Engineer: A tryptophan sits on a strand at the binding site of our target, a type II toxin-antitoxin system HicB family antitoxin.

The target sequence is: MRKLTCYAWGRPGDWEAICVDYDLPAQGETLDEVRRELADAVDTYLEYVADLPASERQAFLNRKAPLSLRLRLSLESKASQVLTALRLTSDRGGLARARFVVTPTA

The starting antibody Fv, numbered sequentially along each chain, is: VH: QVQLKQSGPGLVAPSQSLSITCTVSGFPLKRVEVSWVRQPPGKGLEWLGVIWPGGNANYNSALKSRLTISKDNSKSQVFLKMNSLQSEDTARYYCASSEGGGVQFGYWGQGTSVTVSA VL: DVLMTQSPLSLPVSLGDQASISCRSSQSNLFGDLSNYFEWYLQKPGQSPKLLIYKVSNLASGVPNRFSGSGSGTDFTLKISRVEAEDLGVYYCFQRPVVRYTFGGGTKLEIK

Predicted starting complex, target first:
């Protein structure tokens, strides 16, 4: 089972997330909801891929978000963790951010 | 070759619901993202939402309380439902599918003209 | 949200002229480079939009090489080296950073 890297960001009532390993987004009203929606979307996506002919599966398994986006999400997540740990906050942008892992159930 | 054919009503009374069906042929629906886009008369394109291969949907945040996008892979059909229509919702409604390689709207339906009038 | 500002809103030309259409995206706090999700579309009168260019500079199938796309960061440009009658219509830029899909307001290419 592979661990998949995911990011979420949002304001109350308006959260977005992406699984960067499959360029697979989700949207929800809370962080917990969008994490659940993304995990469900990943499981559904992988079930679909498993039903494809073997010759076609690799294109979907290699469907990653662009490298530049992956790097920016990683850096912004680390910056947010550092600011929180130092009890420094920026009021610019106003977004909460989270990094999390999804492990497919199949 | 991929074709998207749309069906649905042309006239809708205020406060009622709109339902449009987009039928995808030439490619399995379960492999593509399908978006809905509208264009009011004389105005530009407005993205409404997308349904992903896995069946989850994302919506234009301004409209998400009134929108539902769903699909039936066995019938190769994608559905748009929009509630509580008002005159501002008068527009041509398109479905559009992704194409491999990062193309978001590689194929477009013919559009469905929807007029909201008393 | 990403906002897409196109200029000019209307571009009158003579057949055979060069044409240049600009699109500028706003940046979200999350994204700086949207090149992999940047596309141009043409809508001719009475027709559905059609893809012209994807990933900033790649011509879609069947699009003549008089069309070219360029840009990076937040500024993108579509150029037509010699405008033909079939090129007339409204040009839209498009970006999809993640779930916030945005079209530009459109640029109408028309005869003087």
């Amino acid at each position: 089972m592979r661990k998949l890297t995911c990011y979420a960001w949002g304001r109350p009532g308006d959260w977005e997330a992406i699984c960067v390993d499959y360029d697979l987004p989700a949207q929800g009203e809370t962080l917990d909801e969008v994490r659940r929606e993304l995990a469900d979307a990943v499981d559904t996506y992988l079930e679909y891929v498993a039903d494809l002919p073997a010759s076609e599966r690799q294109a979907f398994l290699n469907r990653k978000a662009p490298l530049s986006l992956r790097l920016r999400l990683s850096l912004e997540s680390k910056a947010s963790q550092v600011l929180t740990a130092l009890r420094l906050t920026s009021d610019r942008g106003g977004l909460a951010r989270a990094r999390f892992v999804v492990t497919p159930t199949a | 070759q991929v074709q998207l054919k749309q069906s649905g009503p042309g006239l809708v009374a205020p406060s009622q619901s709109l339902s449009i069906t987009c039928t995808v042929s030439g490619f399995p629906l379960k492999r593509v993202e399908v978006s809905w886009v509208r264009q009011p008369p004389g105005k530009g394109l407005e993205w409404l939402g997308v349904i992903w291969p896995g069946g989850n949907a994302n919506y234009n945040s301004a409209l998400k309380s009134r929108l539902t996008i769903s699909k039936d892979n066995s019938k190769s059909q994608v559905f748009l439902k929009m509630n509580s229509l008002q005159s501002e919702d008068t527009a041509r409604y398109y479905c559009a599918s992704s194409e491999g390689g990062g193309v978001q709207f590689g194929y477009w339906g013919q559009g469905t003209s929807v007029t909201v009038s008393a | 949200d990403v906002l897409m500002t196109q200029s000019p809103l209307s571009l009158p030309v003579s057949l055979g002229d060069q044409a240049s259409i600009s699109c500028r995206s706003s940046q979200s706090n999350l994204f700086g480079d949207l090149s992999n999700y940047f596309e141009w579309y043409l809508q001719k009168p009475g027709q559905s939009p059609k893809l012209l260019i994807y990933k900033v500079s790649n011509l879609a199938s069947g699009v003549p090489n008089r069309f070219s796309g360029s840009g990076s960061g937040t500024d993108f440009t579509l150029k037509i080296s010699r405008v033909e009658a079939e090129d007339l219509g409204v040009y839209y830029c498009f970006q999809r950073p993640v779930v916030r899909y945005t079209f530009g307001g459109g640029t109408k290419l028309e005869i003087k």

How do they meet?

Analyst: Every structure and outcome here is predicted, and none is measured. Light-chain L30 and V98 rest against that tryptophan, target W9, while light-chain R96 and R100 pair with target D23 and E16. The heavy chain reaches target P25, Q27, A41, Y48 and F60.

Engineer: What happens with heavy-chain K to L at position 30, R to L at position 31 and N to V at position 56, plus light-chain D to L at position 33?

Analyst: The variant underperforms in silico, so the start remains our reference, the best design so far. Polar loop residues all turn hydrophobic, but no reliable pose emerges to explain the loss.

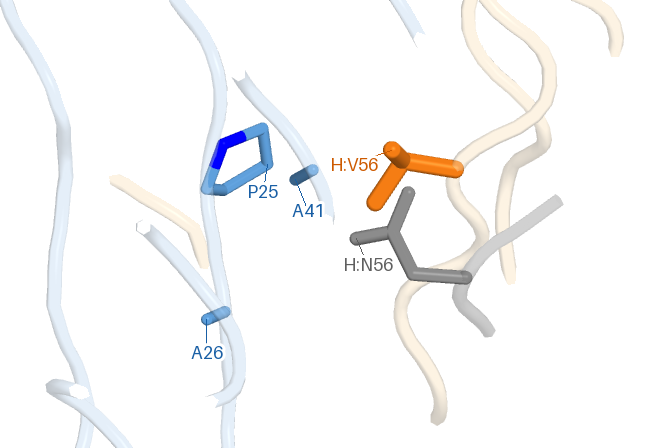
Heavy-chain N to V at position 56 is shown near target P25, A26 and A41, with the old side chain gray, the new orange and the target blue. The close-ups each come from a single predicted structure, whose polar contacts are dashed; some don't hold up in repeat predictions, and the text doesn't count them.

Engineer: And heavy-chain R to H at position 31 and W to F at position 52, with light-chain Y to K at position 37?

Analyst: Predicted binding is about unchanged, and the reference stays. Heavy-chain F52 still covers target P25, suggesting a smaller ring suffices, while H31 only grazes target Y48 and F60. Light-chain positions 37 and 96 lose their bonds to target D23 at no evident net cost.

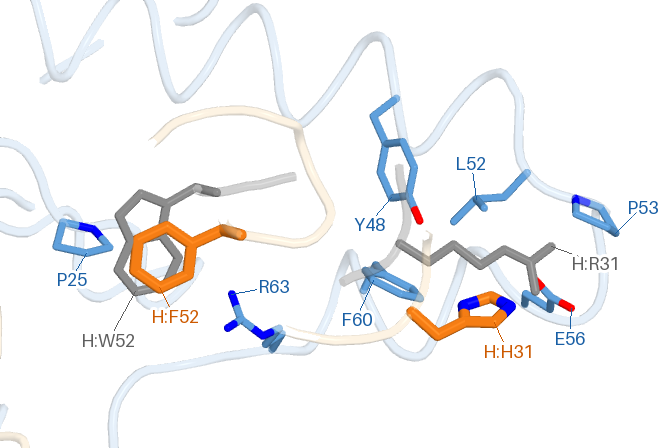
Heavy-chain R to H at position 31 and W to F at position 52 appear with target P25, Y48, E56 and F60.

Engineer: What about heavy-chain G to Y at position 101, with light-chain L to F at position 30 and V to T at position 99?

Analyst: This outperforms in silico and becomes the reference. Where glycine made no lasting contact, the CDR-H3 tyrosine lies against target L24, Y45, Y48 and R63. Light-chain T99 keeps valine's packing and adds a hydrogen bond to target E16, while light-chain position 30 trades target W9 for R92, G93 and R97. Any of these could contribute.

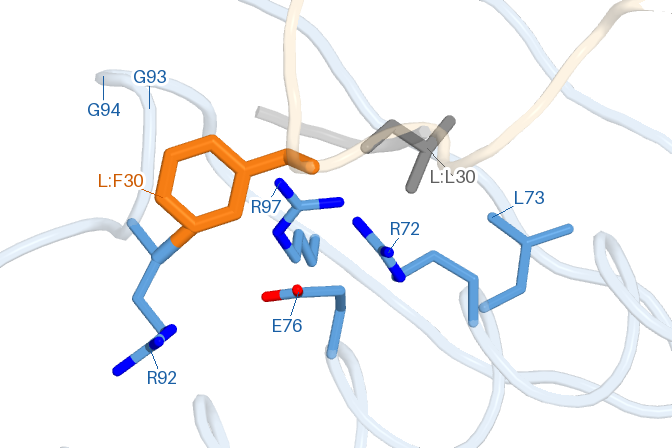
Light-chain L to F at position 30 appears with target R72, R92, G93 and R97.

Engineer: How about heavy-chain N to H at position 56 and Y to Q at position 101?

Analyst: The model finds it about as likely to bind, so neither is kept. Histidine gains a hydrogen bond to the backbone of target P25 and packs against A41, while glutamine gives up the tyrosine's broad packing. The effects may cancel.

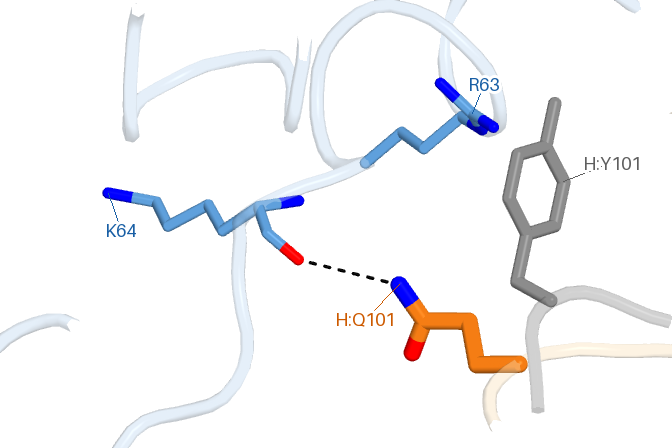
Heavy-chain Y to Q at position 101 appears near target R63 and K64, with the old binder overlaid on the new pose.

Engineer: And heavy-chain N to I at position 58 with light-chain N to D at position 29?

Analyst: The pair is expected to help greatly, and both carry forward. In CDR-H2, isoleucine extends the contact from target Q27 to A26, plausibly because a branched hydrocarbon covers that strand better. Light-chain D29 retains a backbone hydrogen bond to target R72, and its charge may suit that arginine. Their contributions cannot be separated.

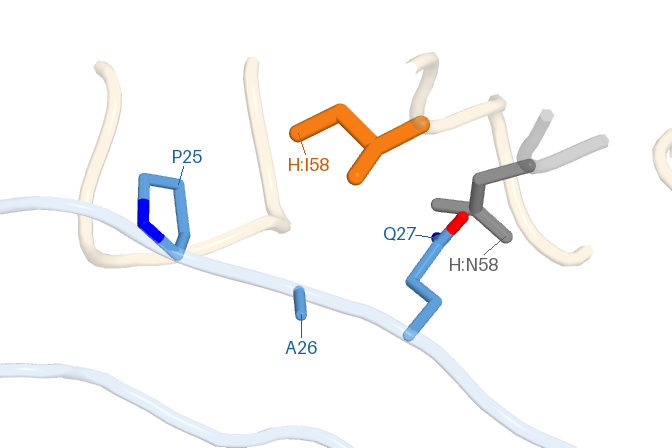
Heavy-chain N to I at position 58 appears with target P25, A26 and Q27.

Engineer: What of light-chain G to I at position 32, V to T at position 98 and R to Q at position 100?

Analyst: They are expected to hurt and are dropped. In CDR-L3, the more polar T98 leaves target W9 and I18, and neutral Q100 loses the salt bridges to target D14 and E16. Light-chain I32 merely brushes target S68, apparently offering little in return.

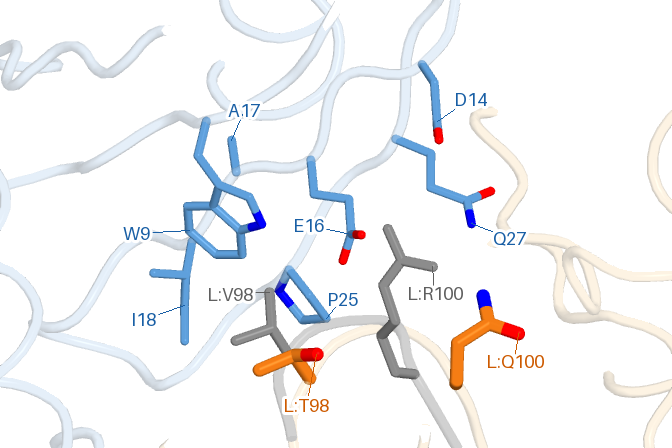
Light-chain V to T at position 98 and R to Q at position 100 appear with target W9, D14, E16 and I18.

Engineer: And heavy-chain G to A at position 54?

Analyst: That is more likely to bind, by the model, and becomes the reference. The CDR-H2 glycine hardly reached target T44, whereas alanine's methyl settles against this helix residue. The gain belongs to this substitution, perhaps through a snugger fit or a stiffer loop, although some other heavy-chain contacts disappear.

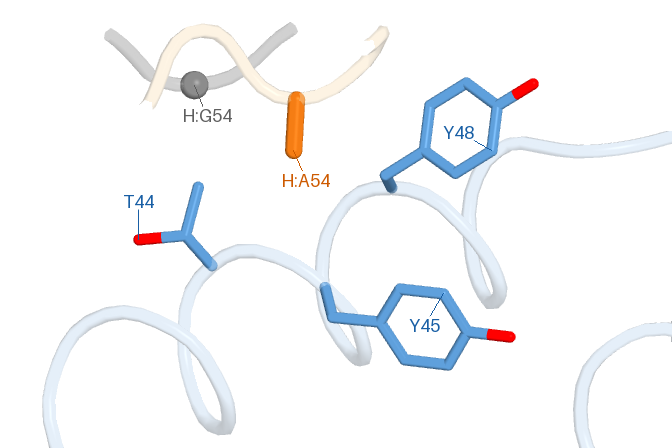
Heavy-chain G to A at position 54 appears with target T44, Y45 and Y48.

Engineer: What comes of heavy-chain G to Y at position 100, with light-chain L to R at position 59 and P to L at position 97?

Analyst: It underperforms in silico and is set aside. None of these positions engages the target firmly, before or after. Light-chain F30 loses target W9, but the contacts otherwise explain little.

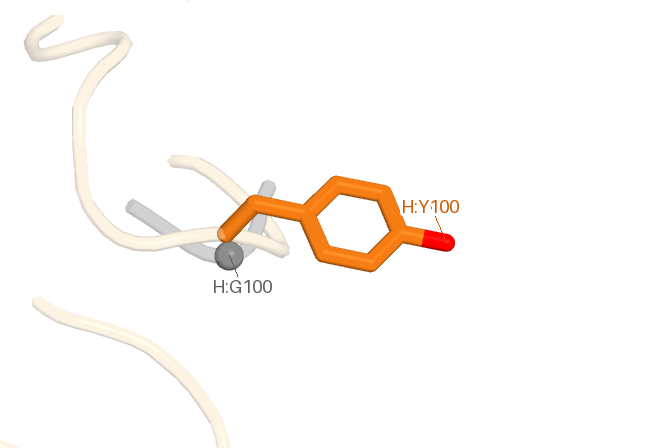
Heavy-chain G to Y at position 100 is shown with no target residue near enough to draw.

Engineer: Take heavy-chain A to N at position 54, with light-chain D to N at position 33, Y to F at position 37 and R to H at position 96.

Analyst: Binding is far less likely, by the model, so the reference holds. The pose moves, and although heavy-chain N54 gains a hydrogen bond to target D40, light-chain N33 loses the backbone bond to target S68. Light-chain F37 lacks the hydroxyl that bonded to target D23, though an earlier variant tolerated losing that bond.

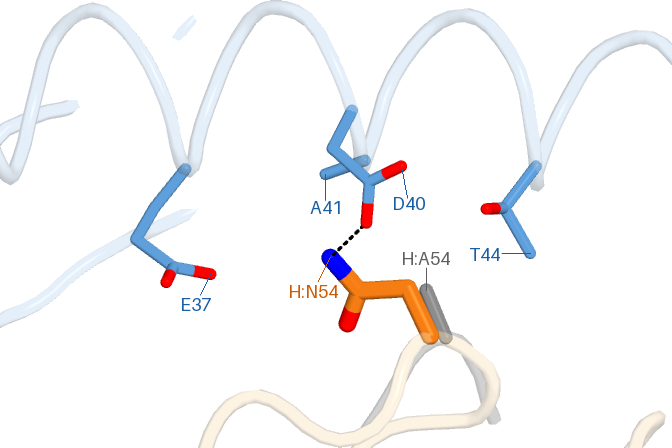
Heavy-chain A to N at position 54 appears near target D40, A41 and T44, with the old binder overlaid on the new pose.

Engineer: And heavy-chain Y to I at position 101, with light-chain F to L at position 30, G to P at position 32 and P to D at position 97?

Analyst: This set is expected to hurt and is not kept. Heavy-chain I101 holds target R63 but loses F60, and light-chain L30 gives up target W9, R72, L95 and R97. Lost aromatic packing may outweigh the new salt bridge from light-chain D97 to target R72.

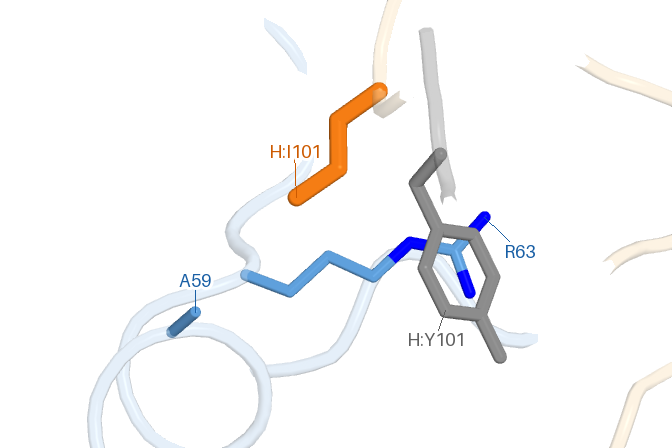
Heavy-chain Y to I at position 101 appears near target A59 and R63, with the old binder overlaid on the new pose.

Engineer: What about heavy-chain P to N at position 53, with light-chain F to W at position 30, D to E at position 33 and R to W at position 100?

Analyst: It underperforms by a wide margin in silico, leaving the reference in place. In an altered pose, light-chain E33 pairs with target R72, but heavy-chain N53 loses proline's packing against target Y48. Light-chain W30 disengages, and W100 forfeits the salt bridges to target D14 and E16. The tryptophans may be too bulky.

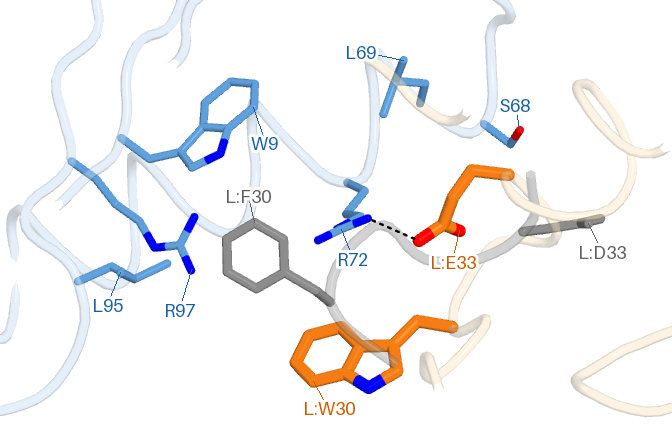
Light-chain D to E at position 33 and F to W at position 30 appear with target W9, S68, L69 and R72.

Engineer: And heavy-chain A to S at position 54, with light-chain S to A at position 28, D to P at position 33 and T to V at position 99?

Analyst: The model rates it less likely to bind, and it is dropped. Heavy-chain S54 still meets target T44, and light-chain position 28 had little contact to lose. However, the binder shifts, light-chain V99 loses the hydrogen bonds to target E16, and light-chain P33 loses the backbone bond to target S68. Those polar losses may be responsible.

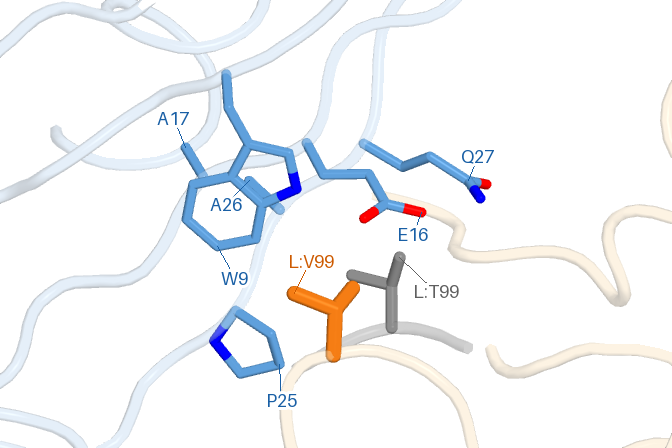
Light-chain T to V at position 99 appears with target W9, E16, P25 and Q27.

Engineer: Take heavy-chain E to T at position 33 and V to T at position 103, with light-chain P to L at position 97 and Y to F at position 101.

Analyst: The variant outperforms in silico and takes over as the reference. Only light-chain position 97 even grazes the target, before or after, so the effect is probably indirect. Elsewhere, heavy-chain N56 gains packing against target A41 and a hydrogen bond to T44, and heavy-chain I58 regains target A26. The same leucine appeared in a losing variant, so it earns no individual credit.

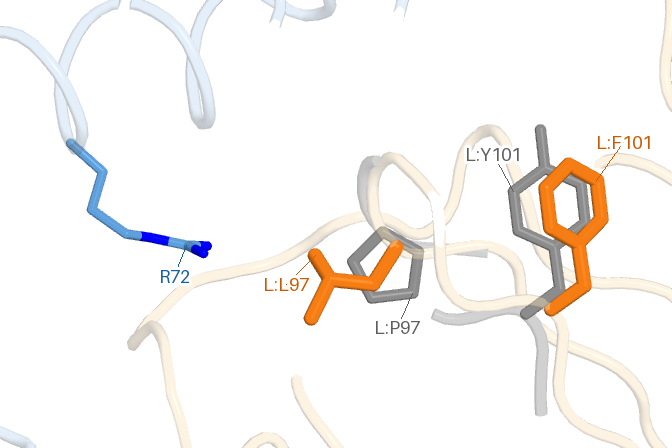
Light-chain P to L at position 97 and Y to F at position 101 appear with target R72.

Engineer: How about heavy-chain R to F at position 31 and Y to W at position 101, with light-chain R to N at position 96?

Analyst: These are expected to hurt, and none is retained. Removing the arginines removes salt bridges to target E56 and D23, and the pose changes. Heavy-chain W101 contacts target F60 and R63 but leaves L24, Y45 and Y48, perhaps fitting that patch less well.

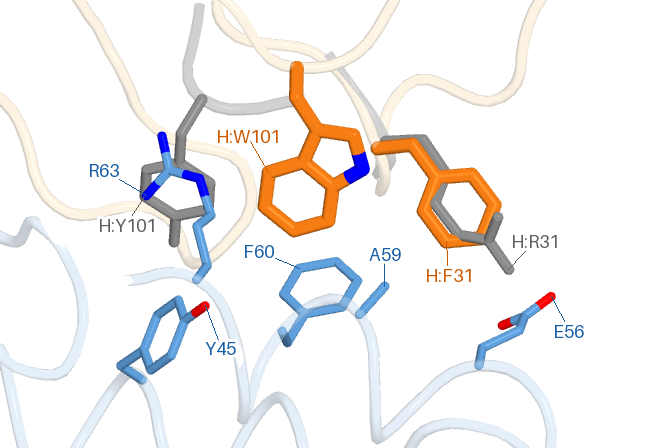
Heavy-chain Y to W at position 101 and R to F at position 31 appear near target E56, F60 and R63, with the old binder overlaid on the new pose.

Engineer: And light-chain R to Y at position 96?

Analyst: It performs about level in silico, so the reference stays. Tyrosine makes no stable contact where arginine paired with target D23, which suggests that salt bridge is dispensable.

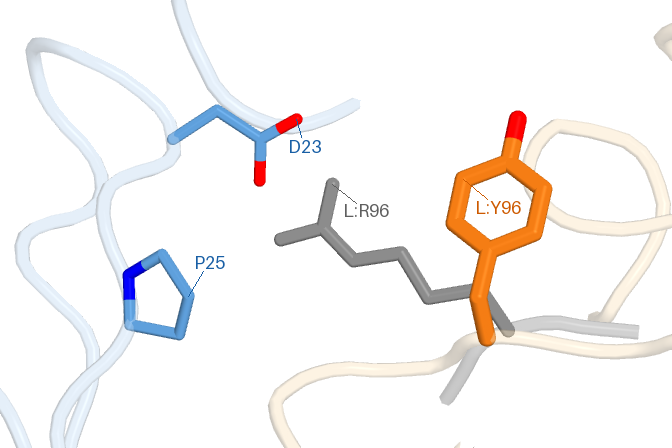
Light-chain R to Y at position 96 appears with target D23 and P25.

Engineer: What of heavy-chain Y to L at position 101 with light-chain L to G at position 34?

Analyst: That is less likely to bind, by the model, and is not adopted. Heavy-chain L101 leaves target L24, Y45 and Y48 for A59 and F60, while staying on R63. Light-chain G34 has no side chain to cover target L69. Either loss could matter.

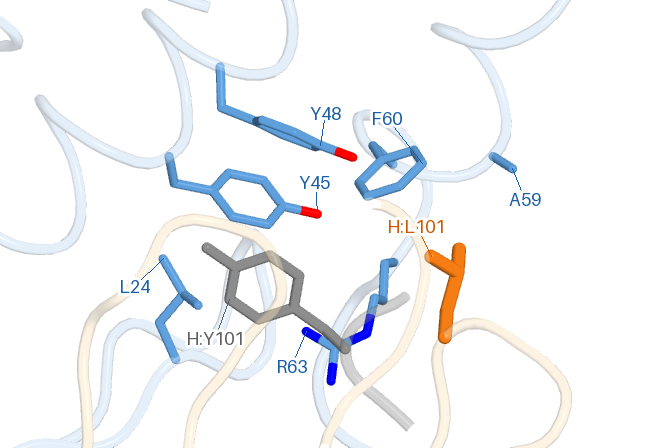
Heavy-chain Y to L at position 101 appears with target L24, Y45, Y48, F60 and R63.

Engineer: Which design is best overall?

Analyst: The current reference, which far outperforms the start in silico and has a confidently predicted interface. It carries heavy-chain T33, A54, I58, Y101 and T103, and light-chain D29, F30, L97, T99 and F101.

Its sequence is: VH: QVQLKQSGPGLVAPSQSLSITCTVSGFPLKRVTVSWVRQPPGKGLEWLGVIWPAGNAIYNSALKSRLTISKDNSKSQVFLKMNSLQSEDTARYYCASSEGYGTQFGYWGQGTSVTVSA VL: DVLMTQSPLSLPVSLGDQASISCRSSQSDFFGDLSNYFEWYLQKPGQSPKLLIYKVSNLASGVPNRFSGSGSGTDFTLKISRVEAEDLGVYYCFQRLVTRFTFGGGTKLEIK

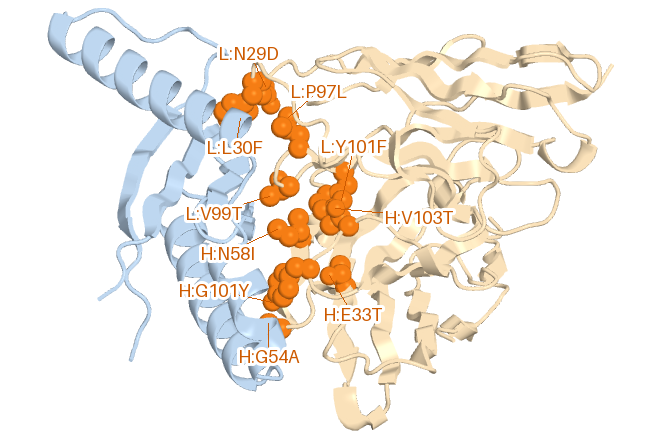
The whole final complex shows the target in pale blue and the binder in pale orange, with side chains that differ from the start as orange spheres.

Engineer: So what does this target want?

Analyst: On the heavy chain, the predictions favor a small alanine at 54 against target T44, a branched hydrophobe at 58 along target P25 to Q27, and tyrosine at 101 against target L24, Y45, Y48 and R63. On the light chain, they favor F30 and V98 around target W9, L34 on target L69, and the hydroxyl of T99 and positive charge of R100 at target E16. Only the alanine's benefit is isolated; the rest is inferred from combined substitutions.

They disfavor combinations that strip the polar partners from target E16, lose light-chain D33's backbone bond to target S68, or replace light-chain F30 or heavy-chain Y101 with aliphatic residues or tryptophan. The bonds to target D23 appear more negotiable.